# Side-chain preferences of an antibody Fv against a DUF5776 protein

The target was a DUF5776 domain-containing protein from Bacillales, possibly represented here by a single domain.

Target sequence: PRKVKTLVQCDLYNSVDFTEKHKTGGTYPPGTIFTISGMGKTKGGTPRLKTKSGYYLTANTKFVKKI

Starting antibody Fv: VH: EVQLLESGPGLVKPSQTLSLTCTVSGGSISSGDYEWSWIRQHPGKGLEWIGYIDSSGRAKYNPSLKSRVAMSVDTSKNQFSLTLSSVTAADTAVYYCARFDLDDYYFDIWGQGTLVTVSS VL: DIQMTQSPSSLSASVGDRVTIACRASQSIALALNWYQQKPGKAPKLLIYAADTLYSGVPSRFSGSGSGTDFTLTISSVRPEDFATYFCQQKTGNRWTFGQGTKVDIK

In silico complex, binder last:
Amino acid sequence: PRKVKTLVQCDLYNSVDFTEKHKTGGTYPPGTIFTISGMGKTKGGTPRLKTKSGYYLTANTKFVKKI
Amino acid sequence: EVQLLESGPGLVKPSQTLSLTCTVSGGSISSGDYEWSWIRQHPGKGLEWIGYIDSSGRAKYNPSLKSRVAMSVDTSKNQFSLTLSSVTAADTAVYYCARFDLDDYYFDIWGQGTLVTVSS
Amino acid sequence: DIQMTQSPSSLSASVGDRVTIACRASQSIALALNWYQQKPGKAPKLLIYAADTLYSGVPSRFSGSGSGTDFTLTISSVRPEDFATYFCQQKTGNRWTFGQGTKVDIK
């Protein structure tokens, strides 16, 4: 996936772990487009998208879609 | 199977501090996939979110309760806790602990709930 | 803050009826809406998330629809075990809010 579009409000994180500790404070409305540079996974196996800026975004297709 | 169980006194006098603990079994509280919440339900009414905490101790609270609420986590005991200070009769409710899924964004596991009555 | 308003507050239905419950958000939440079922004396259970996605193990007679501000939970043919209170729930930012609930009674 080269680019994705958010379907809901999404946050960016400085880790694959989306806990409060790792929030960057960046909040992005539905319709925001991110360029994806890679993927990561939590220890529990949950995939995450790595954006071009190096921050992590949800990979859940209920909340983002490929464009 | 992960289970959550609330514990604490069922009766608290006005102006005192309500203290509750949620024990997590069958899974670890130390997770990058989950956060841990307290939610209460007043008699015959709907649900009110109180706050959440992650395993590092970072918490956020409902603004309506923020001045009276504190939450904490004890990873060695696999527990997280709630204190609510200066209680009144309006704080009488069933208190639930619940697990919030950080991928699908829902509460998937709830404790059975514990009734706390604030009365003289 | 985003307020969630459910209608009706209660309804009566016979086994086999189609039941529809509405949930309205005070501002758009896109598809970030969940539905829970609560039986007396029990904790809520998740039914639907992301507006229309059934949680694992939930019977197919339950369905959800909507986006933006207007959402609907439907039970296509009510069964005796479905008489309960239903709550919608949203999360935007660091805030969770629940609807006030809809009680579905037999008859």
């Amino acid at each position: 996936p080269r680019k994705v579009k958010t379907l809901v409000q999404c946050d960016l994180y400085n880790s694959v772990d989306f806990t409060e500790k790792h929030k960057t404070g960046g909040t992005y409305p539905p319709g925001t487009i991110f360029t994806i540079s890679g993927m990561g996974k939590t220890k529990g196996g949950t995939p995450r998208l790595k954006t071009k800026s190096g921050y992590y975004l949800t990979a859940n297709t209920k909340f983002v879609k490929k464009i | 199977e992960v289970q959550l169980l609330e514990s604490g006194p069922g009766l608290v006098k006005p102006s005192q501090t309500l203290s509750l603990t949620c024990t997590v079994s069958g899974g670890s509280i130390s997770s990058g996939d989950y956060e841990w919440s307290w939610i209460r339900q007043h008699p015959g009414k709907g649900l009110e979110w109180i706050g959440y905490i992650d395993s590092s101790g970072r918490a956020k609270y409902n603004p309506s309760l923020k001045s009276r609420v504190a939450m904490s986590v004890d990873t060695s005991k696999n527990q997280f806790s709630l204190t609510l200070s200066s209680v009144t009769a309006a704080d009488t409710a069933v208190y639930y602990c619940a697990r919030f899924d950080l991928d699908d964004y829902y509460f998937d596991i709830w404790g059975q709930g514990t009734l706390v009555t604030v009365s003289s | 803050d985003i307020q969630m308003t459910q209608s009706p507050s209660s309804l009566s239905a016979s086994v086999g009826d189609r039941v529809t419950i509405a949930c309205r958000a005070s501002q758009s939440i896109a598809l970030a809406l969940n539905w829970y079922q609560q039986k007396p004396g029990k904790a809520p259970k998740l039914l639907i998330y992301a507006a229309d996605t059934l949680y694992s193990g939930v019977p197919s007679r339950f369905s959800g629809s909507g986006s933006g501000t207007d959402f609907t939970l439907t039970i296509s043919s009510v069964r005796p075990e479905d008489f309960a209170t239903y709550f919608c729930q949203q999360k935007t930012g660091n805030r969770w809010t629940f609807g006030q609930g809809t009680k579905v009674d037999i008859k």

The site consisted mostly of loops. The heavy chain met the segment from F18 to K23, along with T42, T46, R48 and N60. The light chain covered V8, P30 and K62, and both chains reached F63. Binder residues carry the prefix H: or L:, target residues carry none, and numbering is sequential along each chain. All structures and binding effects described here were predicted by computation, not measured in a laboratory.

## The heavy-chain loops facing F18 and F63

The first variant combined L to W at position H:102 with Y to W at position H:105. The leucine had rested against F18 and T19, and the tyrosine against F63. Introducing the pair was predicted to lower binding sharply. No reliable placement of the binder emerged. Two indole rings may have overcrowded CDR-H3, although neither was tested alone.

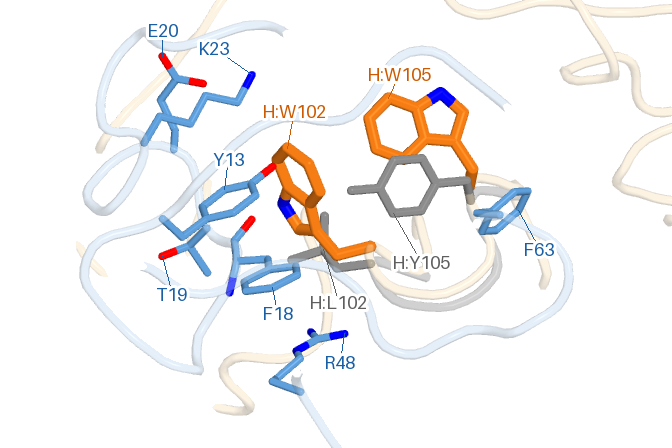
H:L102 and H:Y105 changed to W, overlaid on the baseline pose near F18, T19 and F63, with old side chains gray, new ones orange and target residues blue. Only one of the repeated predictions is pictured each time, with dashes for its possible hydrogen bonds; the text goes by what most predictions agree on, which may be fewer bonds.

The change G to S at position H:32 replaced a glycine whose backbone hydrogen-bonded to that of F18. The variant's predicted affinity seemed far lower than the baseline's. Its docking was uncertain, suggesting that this close approach needed glycine's small size or conformational freedom.

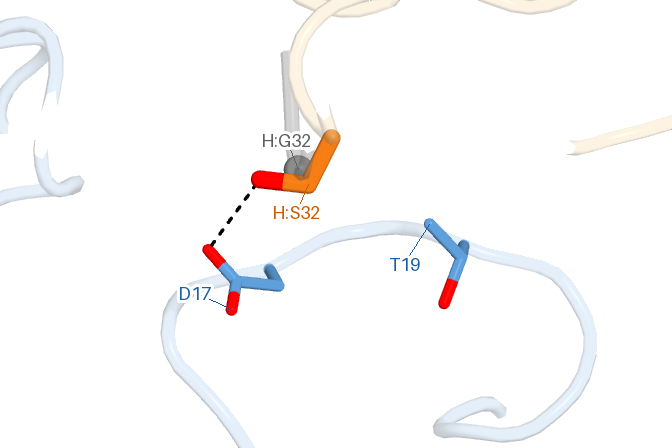
G to S at position H:32, beside D17 and T19.

Next, Y to L at position H:105 exchanged the ring lying against F63 for a branched aliphatic group. Predicted binding improved, tentatively, and the variant became the baseline. Leucine kept the F63 contact, so a compact hydrophobic side chain probably fitted there more comfortably than tyrosine.

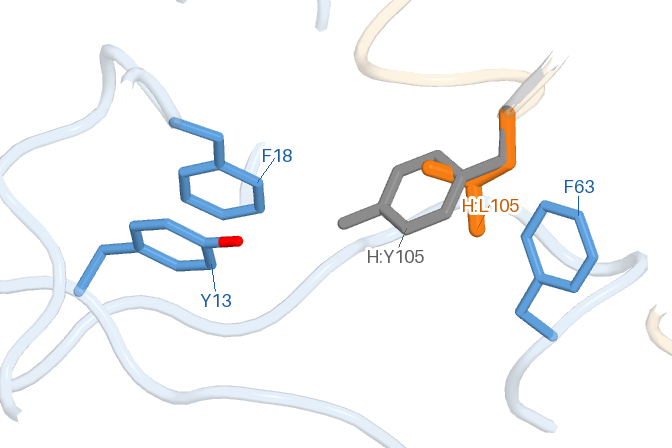
Y to L at position H:105, with Y13, F18 and F63.

## The light chain over V8, K62 and F63

The framework change Y to W at position L:49 enlarged a residue that had only grazed K62. In this variant the modelled interaction was strengthened, and the change was kept. Tryptophan lay against both K62 and F63, while L:A50 lost its F63 contact. The broader ring plausibly covered more of the lysine's hydrocarbon stem and the neighbouring phenyl group.

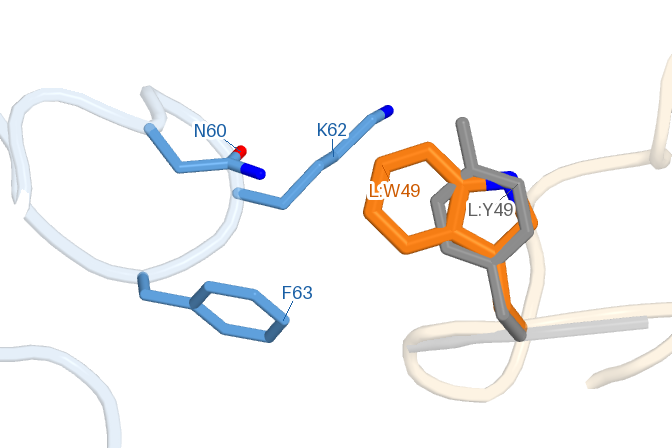
Y to W at position L:49, with N60, K62 and F63.

In CDR-L1, A to P at position L:30 altered a residue in contact with V8 and P30. The variant's computed grip was much looser than before. Proline met Q9 instead, L:L31 lost V8 and F63, and H:E35 lost its packing against T19. Proline's constrained backbone probably displaced the loop from its hydrophobic patch.

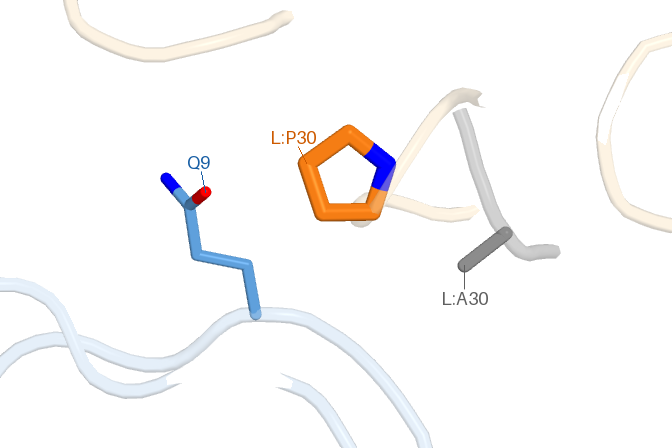
A to P at position L:30 near Q9, with the baseline overlaid on the variant's pose.

The adjacent change, L to R at position L:31, put a charge where leucine had touched V8 and F63. Introducing it was predicted to lower binding. Arginine retained only V8, although L:A50 regained F63 and H:D103 gained a hydrogen bond to N60. A positive charge may have been ill suited to a nonpolar surface beside K62.

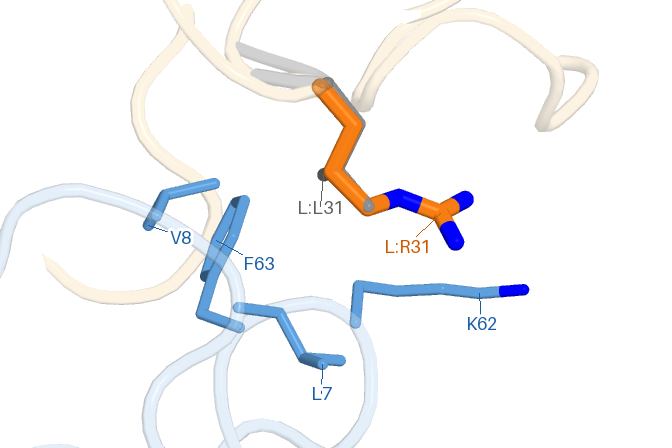
L to R at position L:31, with L7, V8, K62 and F63.

One variant combined D to G at position H:104, L to I at position L:31 and N to S at position L:94. In the baseline, the aspartate hydrogen-bonded to N60, the leucine touched V8 and F63, and the asparagine only brushed K23. Predicted affinity appeared higher, and all three changes were carried forward. H:G104 scarcely reached N60 and F63, L:I31 kept V8, and L:S94 hydrogen-bonded to K23. N60 gained a hydrogen bond from H:D103 and contact with L:W49. A closer fit around N60 may have helped, but no single change could be credited.

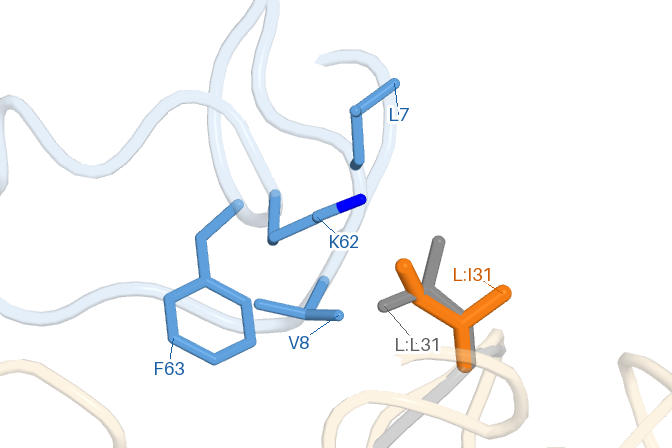
L to I at position L:31, with L7, V8, K62 and F63.

The change W to T at position L:49 removed the ring that now spanned N60, K62 and F63. Predicted binding was tentatively reduced. Threonine made no lasting target contact, and H:D103 lost a hydrogen bond to N60. Together with the tyrosine comparison, this suggested that reaching the target from here took a large side chain.

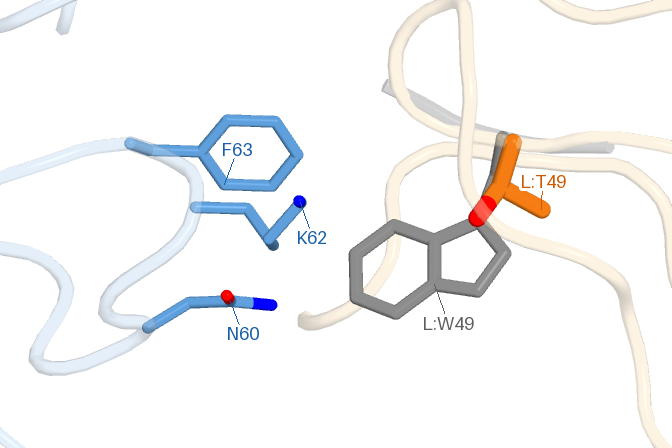
W to T at position L:49, with N60, K62 and F63.

## Around E20 and behind the contact surface

Three changes came together: E to Y at position H:35, D to Q at position H:54 and R to E at position H:58. Both acids had touched T19 and hydrogen-bonded to the E20 backbone, though H:E35 lay near that residue's like charge. H:D54 had also bonded to the K21 backbone, and the arginine had rested on E20 and K21. The modelled interaction was greatly weakened, and no dependable pose was found. Disrupted backbone bonds and a new acid beside E20 were possible causes that could not be separated.

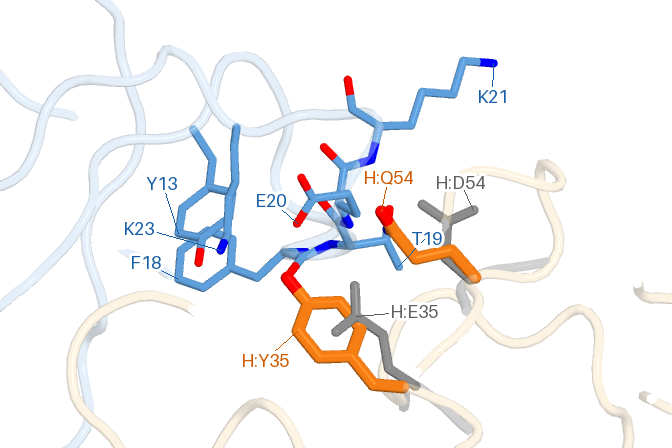
E to Y at position H:35 and D to Q at position H:54, overlaid on the baseline pose near T19, E20 and K21.

Another variant paired F to Y at position H:107 with W to S at position L:96, where neither original residue consistently touched the target. Its computed grip was tighter than before, and both changes entered the baseline. The replacements also stayed clear of the target. H:D54 gained packing against E20 but lost its bond to the K21 backbone, while E20 lost its backbone bond with H:E35 and its salt bridge with H:K60. These contacts did not explain the gain, which may have been indirect.

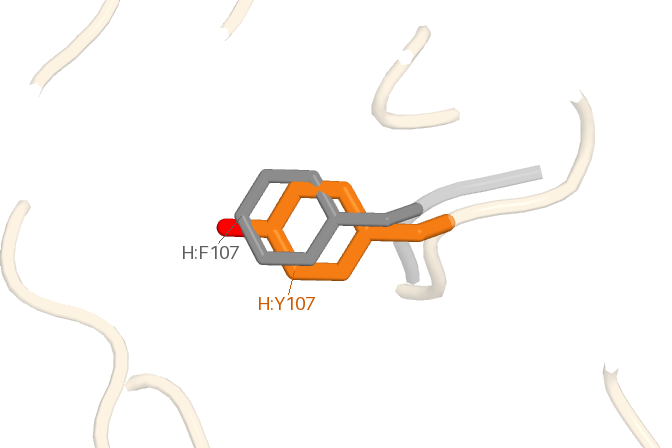
F to Y at position H:107, with no target residue near enough to be drawn.

## The loops around T46 and N60, and the interface rim

The changes G to I at position H:32 and D to T at position H:103 were made jointly. Glycine had bonded to the F18 backbone, while aspartate had touched T46 and N60, hydrogen-bonding to the latter through both backbone and side chain. Introducing the pair was predicted to lower binding severely. The complex could not be modelled with confidence, and either branched side chain might have obstructed a close approach.

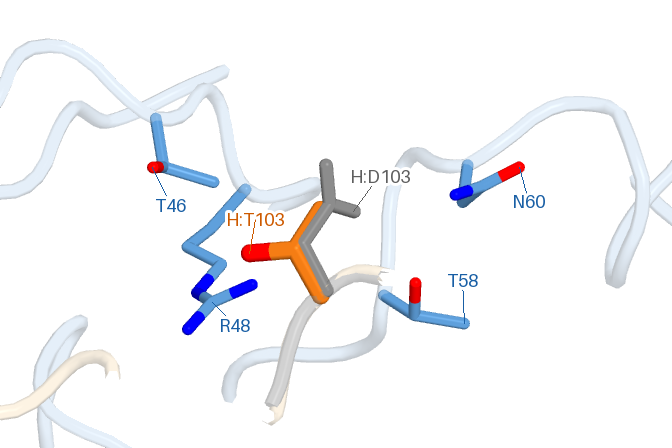
D to T at position H:103, overlaid on the baseline pose near T46, R48 and N60.

The reversion S to N at position L:94 affected a serine that by then only skimmed E20. Predicted affinity seemed about the same, and the baseline kept serine. Asparagine made equally marginal contact, suggesting that this position contributed little in this setting.

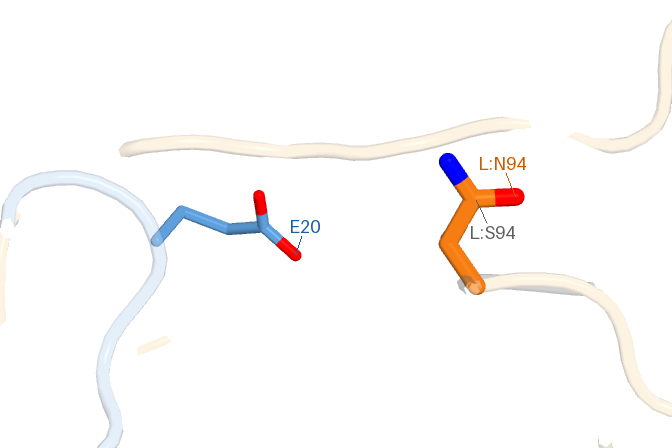
S to N at position L:94, beside E20.

The single change D to L at position H:103 replaced the acid contacting T46 and N60 with a nonpolar group of similar size. Predicted binding was, tentatively, much reduced. No trustworthy pose remained, perhaps because leucine offered neither charge nor side-chain hydrogen bonding to this polar patch.

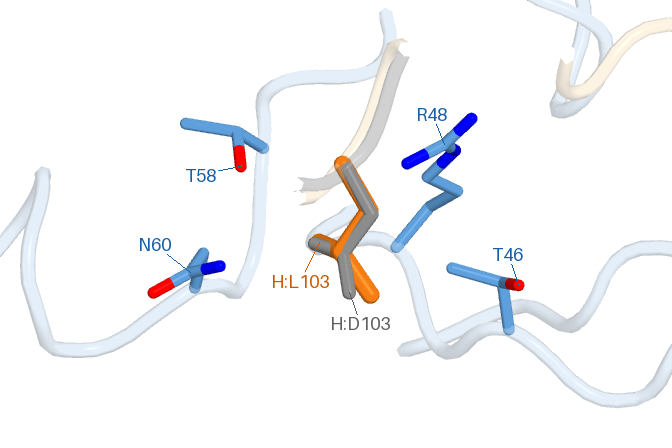
D to L at position H:103, overlaid on the baseline pose near T46, R48 and N60.

Beside it, G to Y at position H:104 added a ring where glycine had lightly brushed N60 and F63. The modelled interaction was essentially preserved, and glycine stayed. Tyrosine touched the same residues just as lightly, while N60 lost a hydrogen bond from H:D103 and its packing with H:D103 and L:W49. Those contacts were apparently dispensable or otherwise compensated.

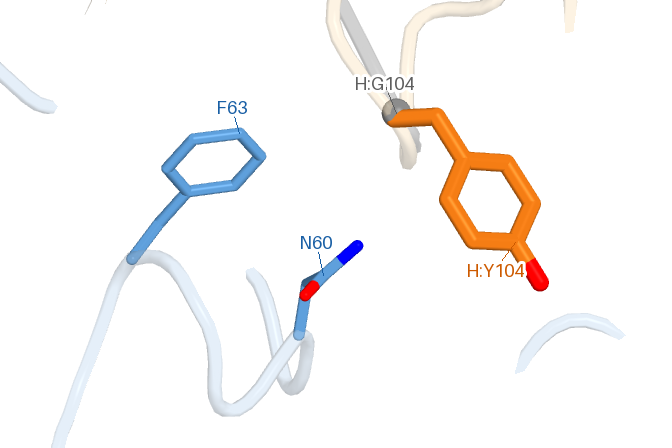
G to Y at position H:104, with N60 and F63.

With D to S at position H:103, a small neutral residue took the aspartate's place against T46 and N60. The variant's computed grip was far looser than before. Serine kept only the backbone hydrogen bond to N60. Since the preceding variant had tolerated lost N60 contacts, the likelier cause was the missing T46 contact or the loss of negative charge near R48, the aspartate's salt-bridge partner in the starting design.

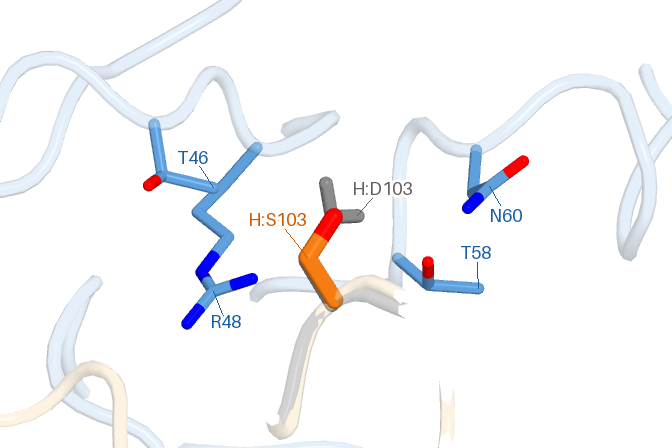
D to S at position H:103, with T46, R48, T58 and N60.

A further variant combined G to S at position H:32, D to S at position H:33 and T to E at position L:53. The old residues had hydrogen-bonded, respectively, to the F18 backbone, to T42 and T46, and to K62. Introducing these changes was predicted to lower binding greatly. H:S32 bonded to D17 instead, H:S33 hardly reached T46, and H:D103 and L:W49 lost contacts with N60. K62 gained packing from L:I31 and salt bridges with L:E53 and L:D52, which apparently could not offset the disturbed CDR-H1. Serine at H:32 had already been costly alone.

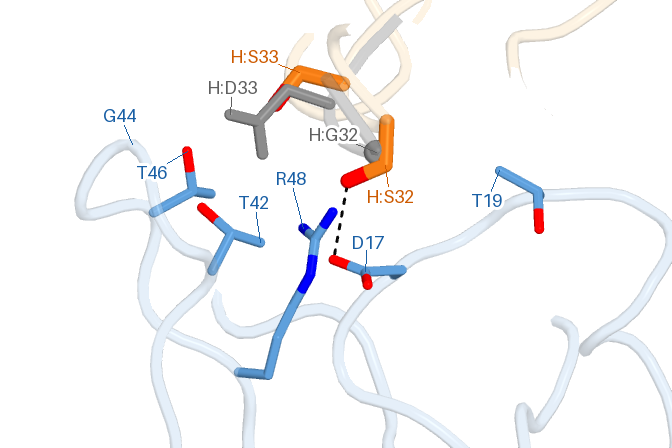
H:G32 and H:D33 changed to S, with D17, T19, T42 and T46.

The changes D to N at position H:33, G to P at position H:104 and T to A at position L:92 were also tried together. The aspartate had bonded to T42 and T46, whereas glycine had merely grazed N60 and F63, and threonine Q9. Predicted affinity seemed far below the baseline's. The binder docked differently, with H:N33 against the target's I33 and bonded to its backbone, H:P104 against K52 and S53, and L:A92 just reaching T24. Lost charge or a stiffened CDR-H3 might have disfavoured the earlier pose.

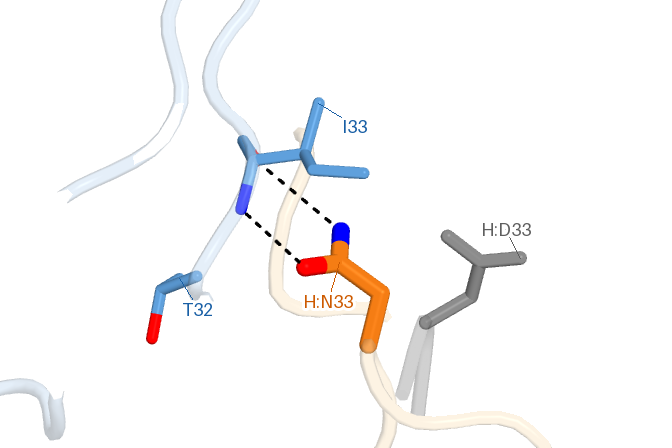
D to N at position H:33 near the target's T32 and I33, with the baseline overlaid on the variant's pose.

The change G to F at position H:104 again replaced the glycine that skirted N60 and F63. Predicted binding was, tentatively, about unchanged, and the baseline stood. Like tyrosine, phenylalanine made only glancing contact and cost the same N60 interactions, suggesting that a ring could be accommodated here without net benefit.

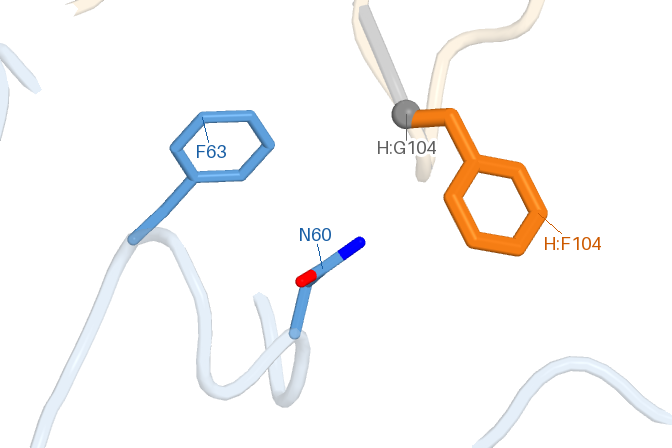
G to F at position H:104, with N60 and F63.

## The interface as a whole

The best design carried H:G104, H:L105, H:Y107, L:I31, L:W49, L:S94 and L:S96. It was predicted to bind far better than the starting Fv, with a confidently modelled interface.

Final sequence: VH: EVQLLESGPGLVKPSQTLSLTCTVSGGSISSGDYEWSWIRQHPGKGLEWIGYIDSSGRAKYNPSLKSRVAMSVDTSKNQFSLTLSSVTAADTAVYYCARFDLDGLYYDIWGQGTLVTVSS VL: DIQMTQSPSSLSASVGDRVTIACRASQSIAIALNWYQQKPGKAPKLLIWAADTLYSGVPSRFSGSGSGTDFTLTISSVRPEDFATYFCQQKTGSRSTFGQGTKVDIK

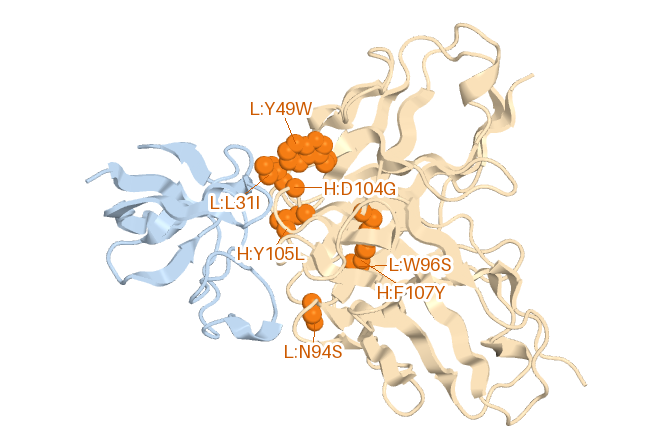
The final complex, with the target pale blue, the binder pale orange and side chains differing from the start shown as orange spheres.

On the polar side of the site, the predictions favoured glycine at H:32 against the F18 backbone and aspartate at H:103 against T46 and N60. They also supported keeping H:D33 for T42 and T46, H:L102 for F18, and H:E35, H:D54 and H:R58 around E20, although these were changed only in combinations. On the more hydrophobic side, they favoured leucine at H:105 against F63, a broad tryptophan ring at L:49 over K62 and F63, and alanine at L:30 with an aliphatic residue at L:31 against V8. H:Y107 and L:S96 helped as a pair without steady target contact, while H:104 and L:94 tolerated some variation.

The predictions argued against giving H:32 a side chain, neutralising H:103, shrinking L:49, placing proline at L:30 or arginine at L:31, and putting tryptophan at both H:102 and H:105. Added salt bridges to K62 did not appear to substitute for an intact CDR-H1.